# Substitutions in a nanobody against a DUF5050 domain-containing protein

Target, a DUF5050 domain-containing protein (possibly a single domain of it): MAEVVANTGVSKDSGYLYYLGKDGNVWRTKMARGGKKTGGGPEMVASAGVTREDGFLYYIDKGGNVARSPMARGRK

Starting nanobody (VHH): EVQLVESGGGLVQPGRSLTLSCAASGFTVIMNIMTWYRQAPGKQRELVAFIQGGYTDYADSVKGRFTISRDNAKNSIYLQMNSLRPEDTALYYCAAYILDDSSWVDIKLYWGQGTQVTVSS

Predicted structure:
């Protein structure tokens, strides 16, 4: 089961991937084109203050919020 | 060492289906952003689909026809391609965006060798 752990509400632009940095903030990077990453390095798009906990995967959900799910398969 | 090995490509007739597989080693697919790209002759390599946690997304040209999935026990991702058309003909690449252990925020991109899909008209 996924849960939101920060309501960052980032508007996702096409052509970018969004992720939680080890600094606890939301970052984005341009998707690769022509076999190479393009543009500059990653860009911070929101402060979130999230510390990763073991046993969870962290991602930016459809609403632009920081979500996490347990890594072990659980009951539906 | 990061490795990505694609398989499942082939020659198919329009309207048929094909499943691509990508076996990963040296990292865990569930922890990272996993993607399929494709490169048609004479064109730049372009994103087809990605999966990150519980989130998936697709290029407009394949929405409703292609499905990316992940099997964590096999450390693999798949691309189910339905209703194939000649314009889907391309070399398909598995790729991984991996957060660098020595950096707080940098992502490194790793590529497989590609598997050819040819849809004859």
């Amino acid at each position: 089961m996924a849960e939101v752990v920060a309501n960052t509400g980032v508007s996702k632009d096409s052509g970018y991937l969004y992720y939680l940095g080890k600094d606890g903030n939301v970052w984005r990077t341009k998707m690769a084109r022509g076999g190479k990453k393009t543009g500059g390095g990653p860009e911070m798009v929101a402060s979130a203050g999230v510390t990763r906990e073991d046993g969870f995967l962290y991602y930016i959900d459809k609403g632009g919020n920081v979500a996490r799910s347990p890594m072990a398969r659980g009951r539906k | 060492e990061v490795q990505l090995v694609e398989s499942g490509g082939g020659l198919v007739q329009p309207g048929r289906s094909l499943t691509l597989s990508c076996a990963a080693s040296g990292f865990t697919v569930i922890m990272n952003i996993m993607t399929w790209y494709r490169q048609a002759p004479g064109k730049q390599r372009e994103l087809v689909a990605f999966i990150q946690g519980g989130y998936t997304d697709y290029a407009d040209s394949v929405k409703g026809r292609f499905t990316i999935s992940r099997d964590n026990a096999k450390n693999s991702i798949y691309l189910q391609m339905n209703s194939l058309r000649p314009e889907d003909t391309a070399l398909y690449y598995c790729a991984a965006y991996i957060l660098d252990d020595s950096s707080w925020v940098d992502i490194k991109l790793y590529w497989g060798q590609g598997t050819q899909v040819t849809v004859s008209s």

Residues are numbered sequentially along each chain, not by an antibody scheme. All structures and binding effects, however plausible, are computed predictions rather than measurements.

The site combines target strand residues, including Leu17, Tyr19, Trp27 and Tyr59, with loops around Lys22 and Met31 to Lys37. The nanobody's three CDR loops cover the strands, CDR3 also reaches target Lys22, and the framework meets the target's Met31 loop. Each mutant is built on and compared with the parent, the best design so far.

## The CDR loops over the target strands

For Ile30→Phe + Tyr97→Val, predicted binding is much lower. In the parent, CDR1 Ile30 rests on target Leu57 and Met71, while CDR3 Tyr97 contacts target Leu17 and hydrogen-bonds to the Ala32 backbone. Valine cannot make that bond, but the mutant has no reliable placement and neither substitution can be singled out.

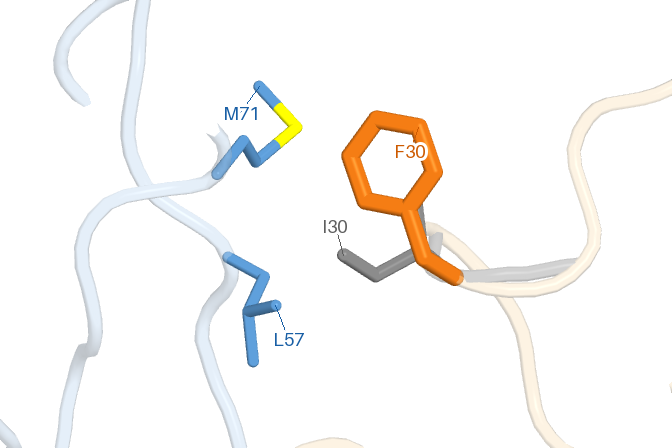
Ile30→Phe overlaid on the parent's pose beside target Leu57 and Met71, with the old side chain gray, the new one orange and the target blue. The close-ups each come from a single predicted structure, whose polar contacts are dashed; the text follows the consensus of the predictions, so the two can differ.

If Asp100→Tyr is applied, binding is expected to stay flat. This CDR3 aspartate only grazes target Lys22, and tyrosine finds no lasting partner, suggesting that the side chain matters little. Nearby, binder Trp104 gains target Gly21 while several contacts with target Lys22 lapse.

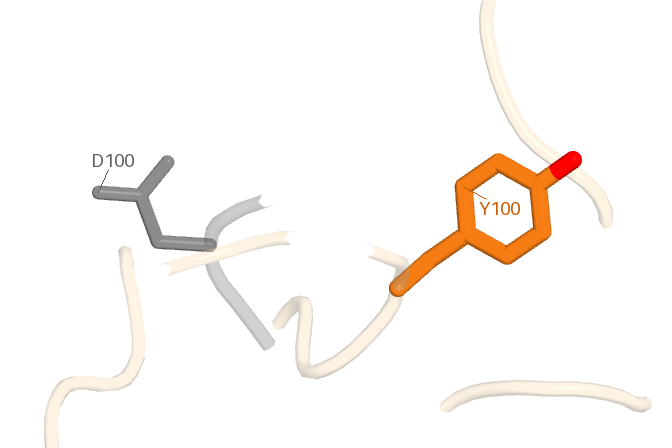
Asp100→Tyr, with the parent overlaid on the mutant's pose and no target residue near enough to draw.

In a word, the prediction for Gln52→Met + Leu99→Glu is worse, and by a wide margin. CDR2 Gln52 normally bonds to the target Tyr18 backbone and touches Tyr59, while CDR3 Leu99 lies against target Tyr19 and Lys22. The mutant's binding mode is uncertain, although burying a charge beside an aromatic ring is a plausible cost.

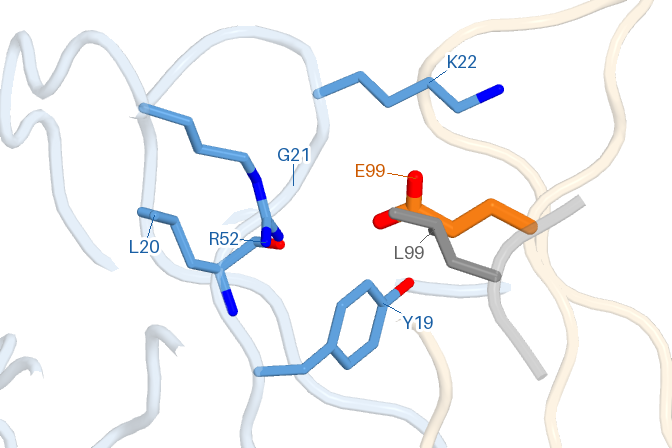
Leu99→Glu near target Tyr19, Lys22 and Arg52.

The binding outlook for Tyr97→Phe is likely negative, with a lower computed ranking. The ring keeps target Leu17 and adds Thr29, but the hydrogen bond to the target Ala32 backbone disappears. Since only the hydroxyl is removed, that bond probably matters.

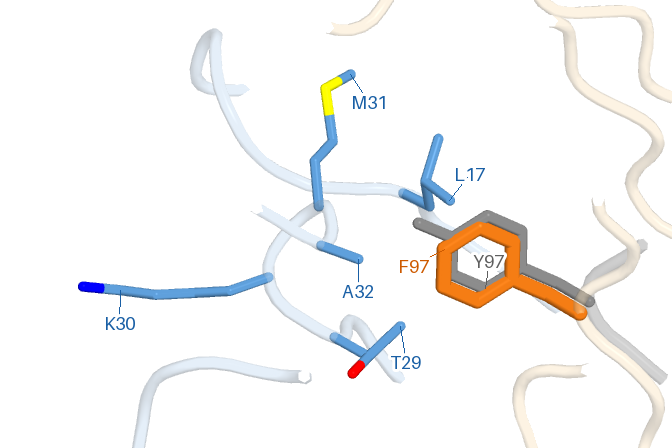
Tyr97→Phe among target Leu17, Thr29 and Ala32.

The modelled interaction between the target and the Phe50→Trp + Ile107→Tyr mutant suffers. CDR2 position 50 retains target Leu17 and Met31, and CDR3 position 107 retains target Tyr19 while adding a backbone hydrogen bond to Lys37. Contacts with target Asp61 and Pro42 also appear elsewhere, so the contacts do not explain the decline.

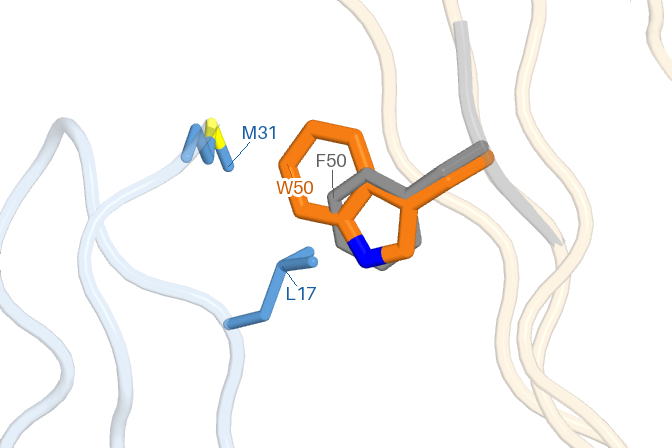
Phe50→Trp against target Leu17 and Met31.

## The Tyr59 and Tyr19 patches

For Gln52→Val, predicted binding is steady. Valine gives up the bond to the target Tyr18 backbone and scarcely reaches Tyr59. That bond may be dispensable, or offset as binder Ile33 meets target Tyr19 and binder Gln44 bonds to target Arg33. The starting design remains the parent.

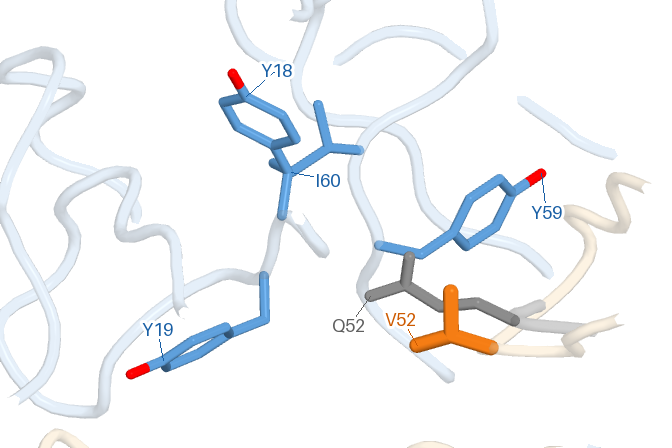
Gln52→Val near target Tyr18 and Tyr59.

If Tyr55→Ile is applied, binding is predicted to go up. This CDR2 residue keeps target Tyr59 and Lys62 and additionally touches Asp61. A compact, branched side chain may fit this edge better in the present background. The mutant becomes the parent.

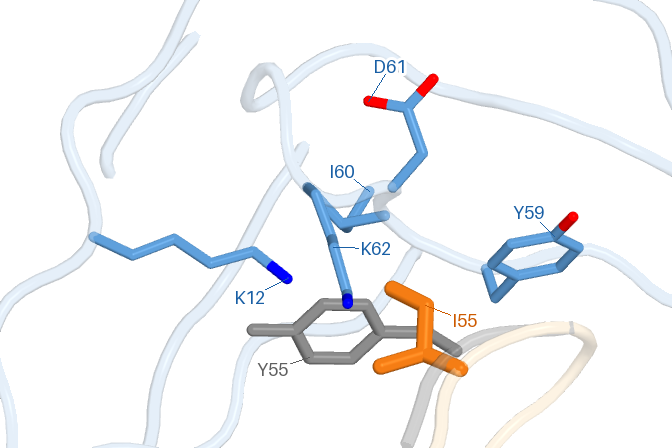
Tyr55→Ile beside target Tyr59, Asp61 and Lys62.

Summed up briefly, Ile33→Leu + Val105→Phe is predicted to be far worse. CDR1 position 33 still contacts target Leu17, and CDR3 position 105 keeps its backbone bond to target Tyr19 and its contact with Trp27, adding Pro42. Binder Leu109 loses target Lys37. Either the bulkier ring or the loss of β-branching could disturb the fit, but the pair is not separated.

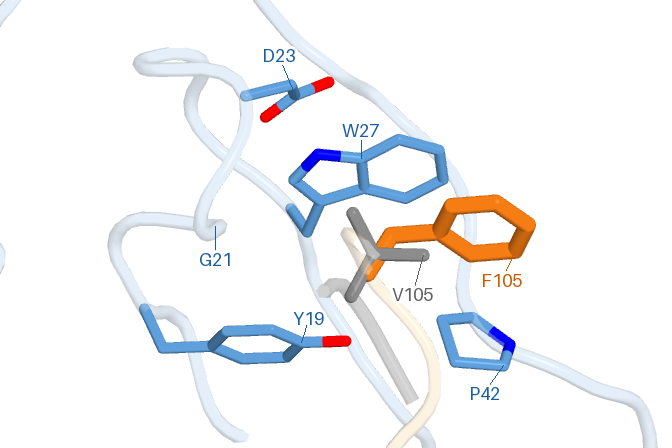
Val105→Phe near target Tyr19, Trp27 and Pro42.

The computed outlook for Ile55→Asp + Ile107→Lys is strongly negative. In the parent, Ile55 lies on target Tyr59, Asp61 and Lys62, and Ile107 on target Tyr19 and Thr29. No dependable complex emerges, possibly because both substitutions put charge where nonpolar side chains cover tyrosine rings.

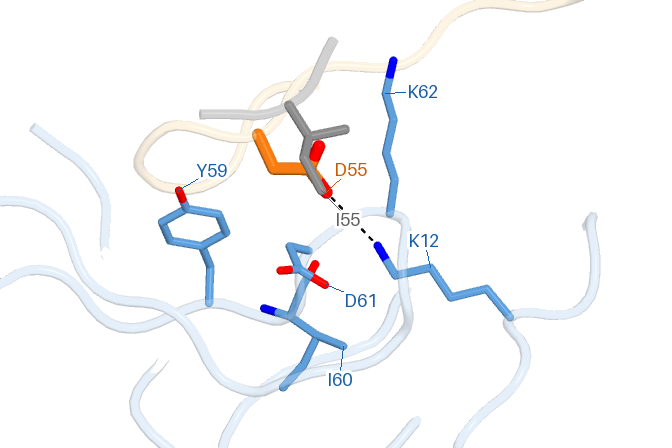
Ile55→Asp beside target Tyr59, Asp61 and Lys62.

The predicted interaction with the Leu99→Phe + Asp106→Lys mutant benefits. In CDR3, Phe99 keeps target Tyr19 but releases Lys22, and Lys106 largely withdraws from target Pro42. The backbone pairing with target Lys22 shifts from binder Trp104 to Ser103, Trp104 settles against target Gly21 and Arg52, and binder Asp101 loses its salt bridge. Aromatic packing or the rearranged loop may account for the gain. Both substitutions are carried forward.

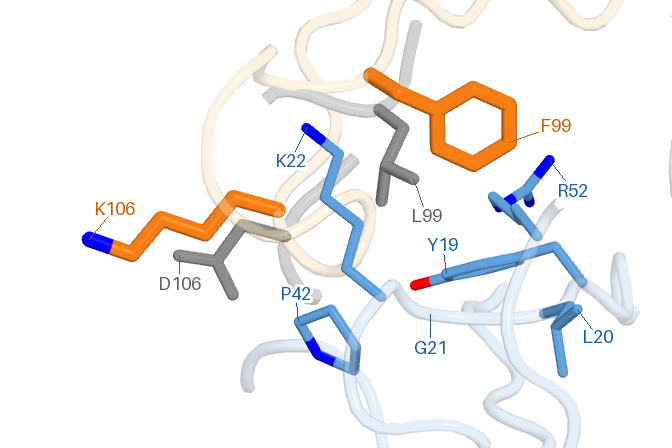
Leu99→Phe + Asp106→Lys with target Tyr19, Lys22, Pro42 and Arg52.

For Ile33→Val + Val105→Ile, computed binding is higher. The partners are unchanged: target Leu17 for position 33, and target Tyr19, Trp27 and Pro42 for position 105. Both substitutions preserve β-branching while adjusting size, so a finer fit is plausible, though the contacts do not show it. This mutant becomes the parent.

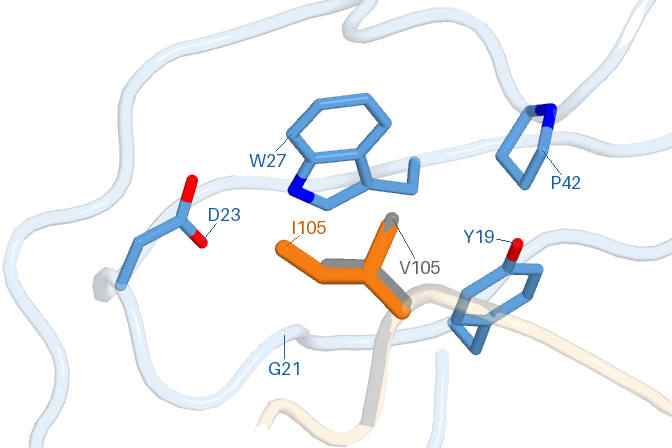
Val105→Ile near target Tyr19, Trp27 and Pro42.

If Phe99→Ile is applied, binding is expected to fall sharply. Isoleucine still touches target Tyr19, but binder Phe50 loses target Leu17 and Met31, and binder Thr56 loses its backbone bond to target Lys62. The ring may seat the nanobody in a way that a β-branched side chain cannot.

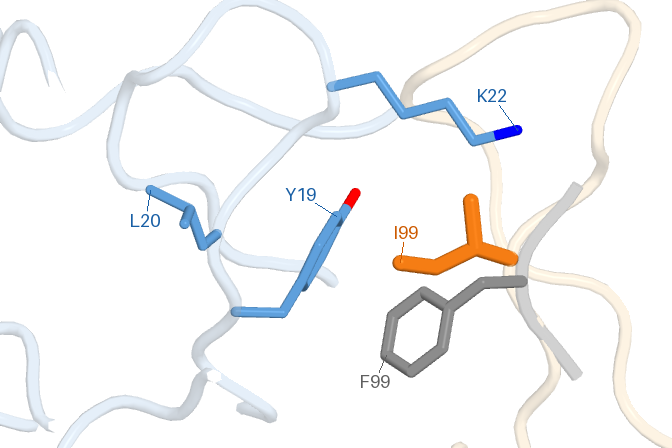
Phe99→Ile beside target Tyr19, Leu20 and Lys22.

In short, the prediction for Thr56→Gln + Phe99→Ile is much worse. In CDR2, Gln56 only brushes target Lys62, without threonine's backbone bond. Ile99 stays on target Tyr19, while binder Asp101 loses its backbone bond to target Lys22. Phe99→Ile is highly unfavorable alone, and Gln56 does not rescue it.

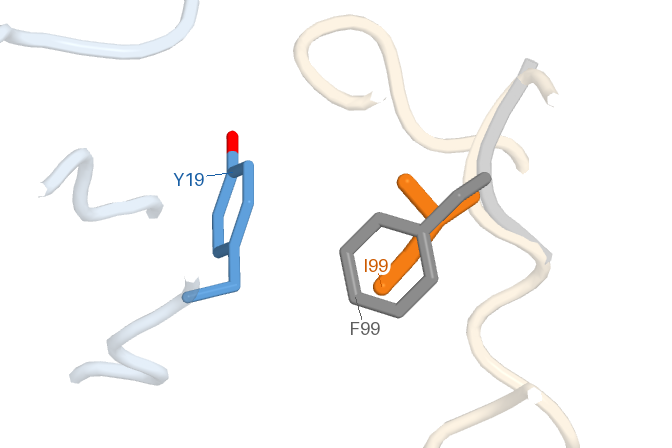
Phe99→Ile against target Tyr19.

The modelled outlook for Ile55→Tyr + Trp104→Asp is strongly negative. Tyr55 extends from target Tyr59 to Asp61 and Lys62. In CDR3, Asp104 trades target Gly21 and Arg52 for contact with Lys22 and a bond to the Asp23 backbone, while binder Ser103 and Thr56 lose their backbone bonds. Removing the broad indole surface may unsettle the loop.

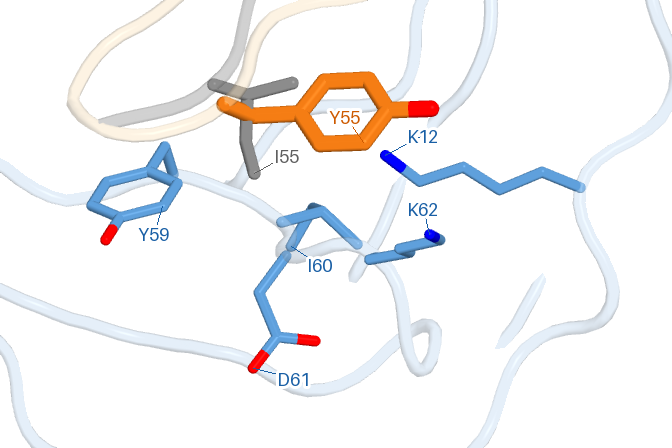
Ile55→Tyr in the double mutant, near target Tyr59, Asp61 and Lys62.

With Ile55→Tyr alone, the predicted interaction is essentially unaffected. Tyrosine again adds target Asp61 and Lys62, and binder Thr56 again loses its bond, which points to Trp104→Asp as the cause of the preceding drop. Isoleucine's earlier advantage appears to depend on the background, and touching target Asp61 does not itself ensure a gain. The parent keeps Ile55.

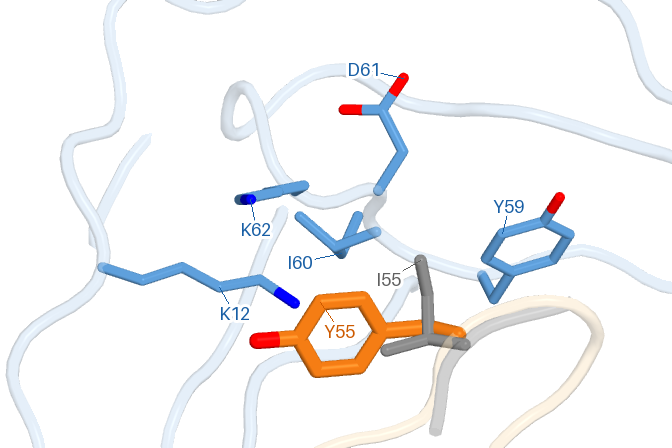
Ile55→Tyr near target Tyr59, Asp61 and Lys62.

For Gly53→Val, modelled binding holds steady. This CDR2 glycine hardly reaches target Leu57 and Tyr59, whereas valine rests on both. Loss of the backbone bond between binder Thr56 and target Lys62 may cancel the benefit, and the substitution is not retained.

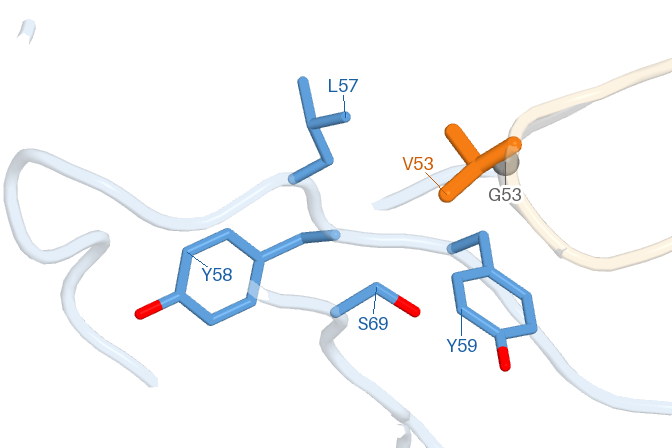
Gly53→Val beside target Leu57 and Tyr59.

## The junction of Leu17 and the Ala32 loop

If Tyr97→Trp is applied, binding is predicted to drop steeply. The parent's Tyr97 contacts target Leu17, Met31 and Lys37 and bonds to the Ala32 backbone. Tryptophan touches target Leu17, Met31 and Ala32 without that bond, and binder Ile107 loses target Tyr19. As with phenylalanine, a ring alone seems insufficient, and the extra bulk may add to the cost.

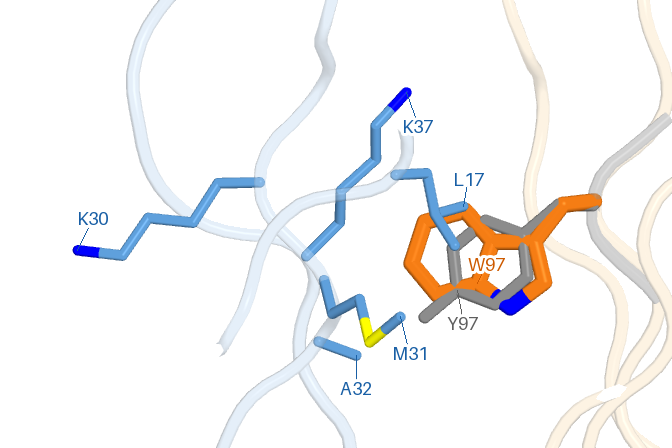
Tyr97→Trp among target Leu17, Met31, Ala32 and Lys37.

Put briefly, Tyr97→Lys + Asp101→Asn is computed to be far worse. The parent uses Tyr97 at target Leu17 and Ala32, and Asp101 for a backbone bond to target Lys22. The mutant cannot be placed with confidence. Loss of tyrosine is the likelier cause given the other substitutions at position 97, although Asn101 is not tested alone.

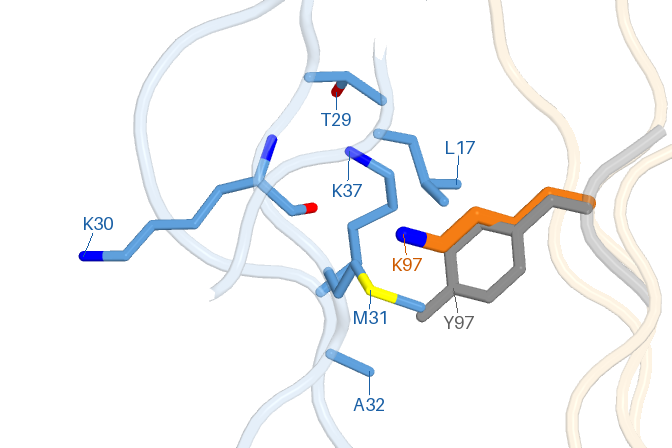
Tyr97→Lys overlaid on the parent's pose near target Leu17, Met31, Ala32 and Lys37.

## The whole interface

The best design carries Ile33→Val + Tyr55→Ile + Leu99→Phe + Val105→Ile + Asp106→Lys. It is predicted to bind far better than the start, and its interface is modelled with confidence.

Its sequence: EVQLVESGGGLVQPGRSLTLSCAASGFTVIMNVMTWYRQAPGKQRELVAFIQGGITDYADSVKGRFTISRDNAKNSIYLQMNSLRPEDTALYYCAAYIFDDSSWIKIKLYWGQGTQVTVSS

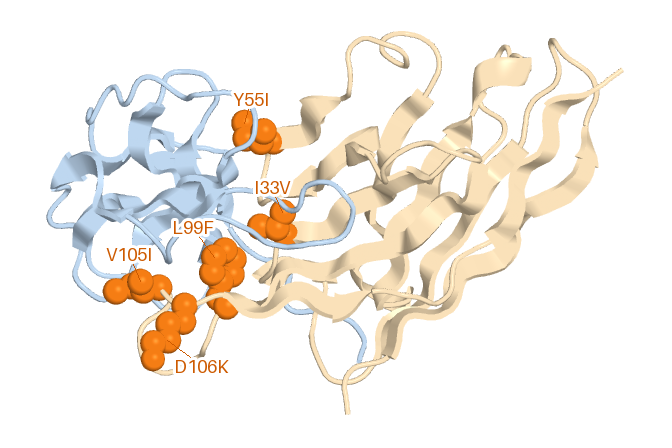
The final complex, with the target pale blue, the binder pale orange and side chains that differ from the start as orange spheres.

The predictions favor a binder anchored by aromatic residues in CDR3. Position 97 calls for tyrosine, whose ring covers target Leu17 while its hydroxyl reaches the Ala32 backbone. Phenylalanine suits position 99 against target Tyr19, and tryptophan suits position 104 beside target Gly21 and Arg52. Modest β-branched side chains are favored around them, with Val33 on target Leu17 and Ile105 on target Trp27, although these are supported only as a pair, as is Lys106 with Phe99.

The binder has more latitude at positions 52, 53 and 100, and position 55 accepts isoleucine or tyrosine against target Tyr59. The predictions argue against replacing Tyr97, and against isoleucine at 99 or aspartate at 104. On the weaker evidence of paired substitutions, they also disfavor charge at 55, 99 and 107 and bulkier aromatic side chains at 30, 50, 105 and 107, even where these add contacts.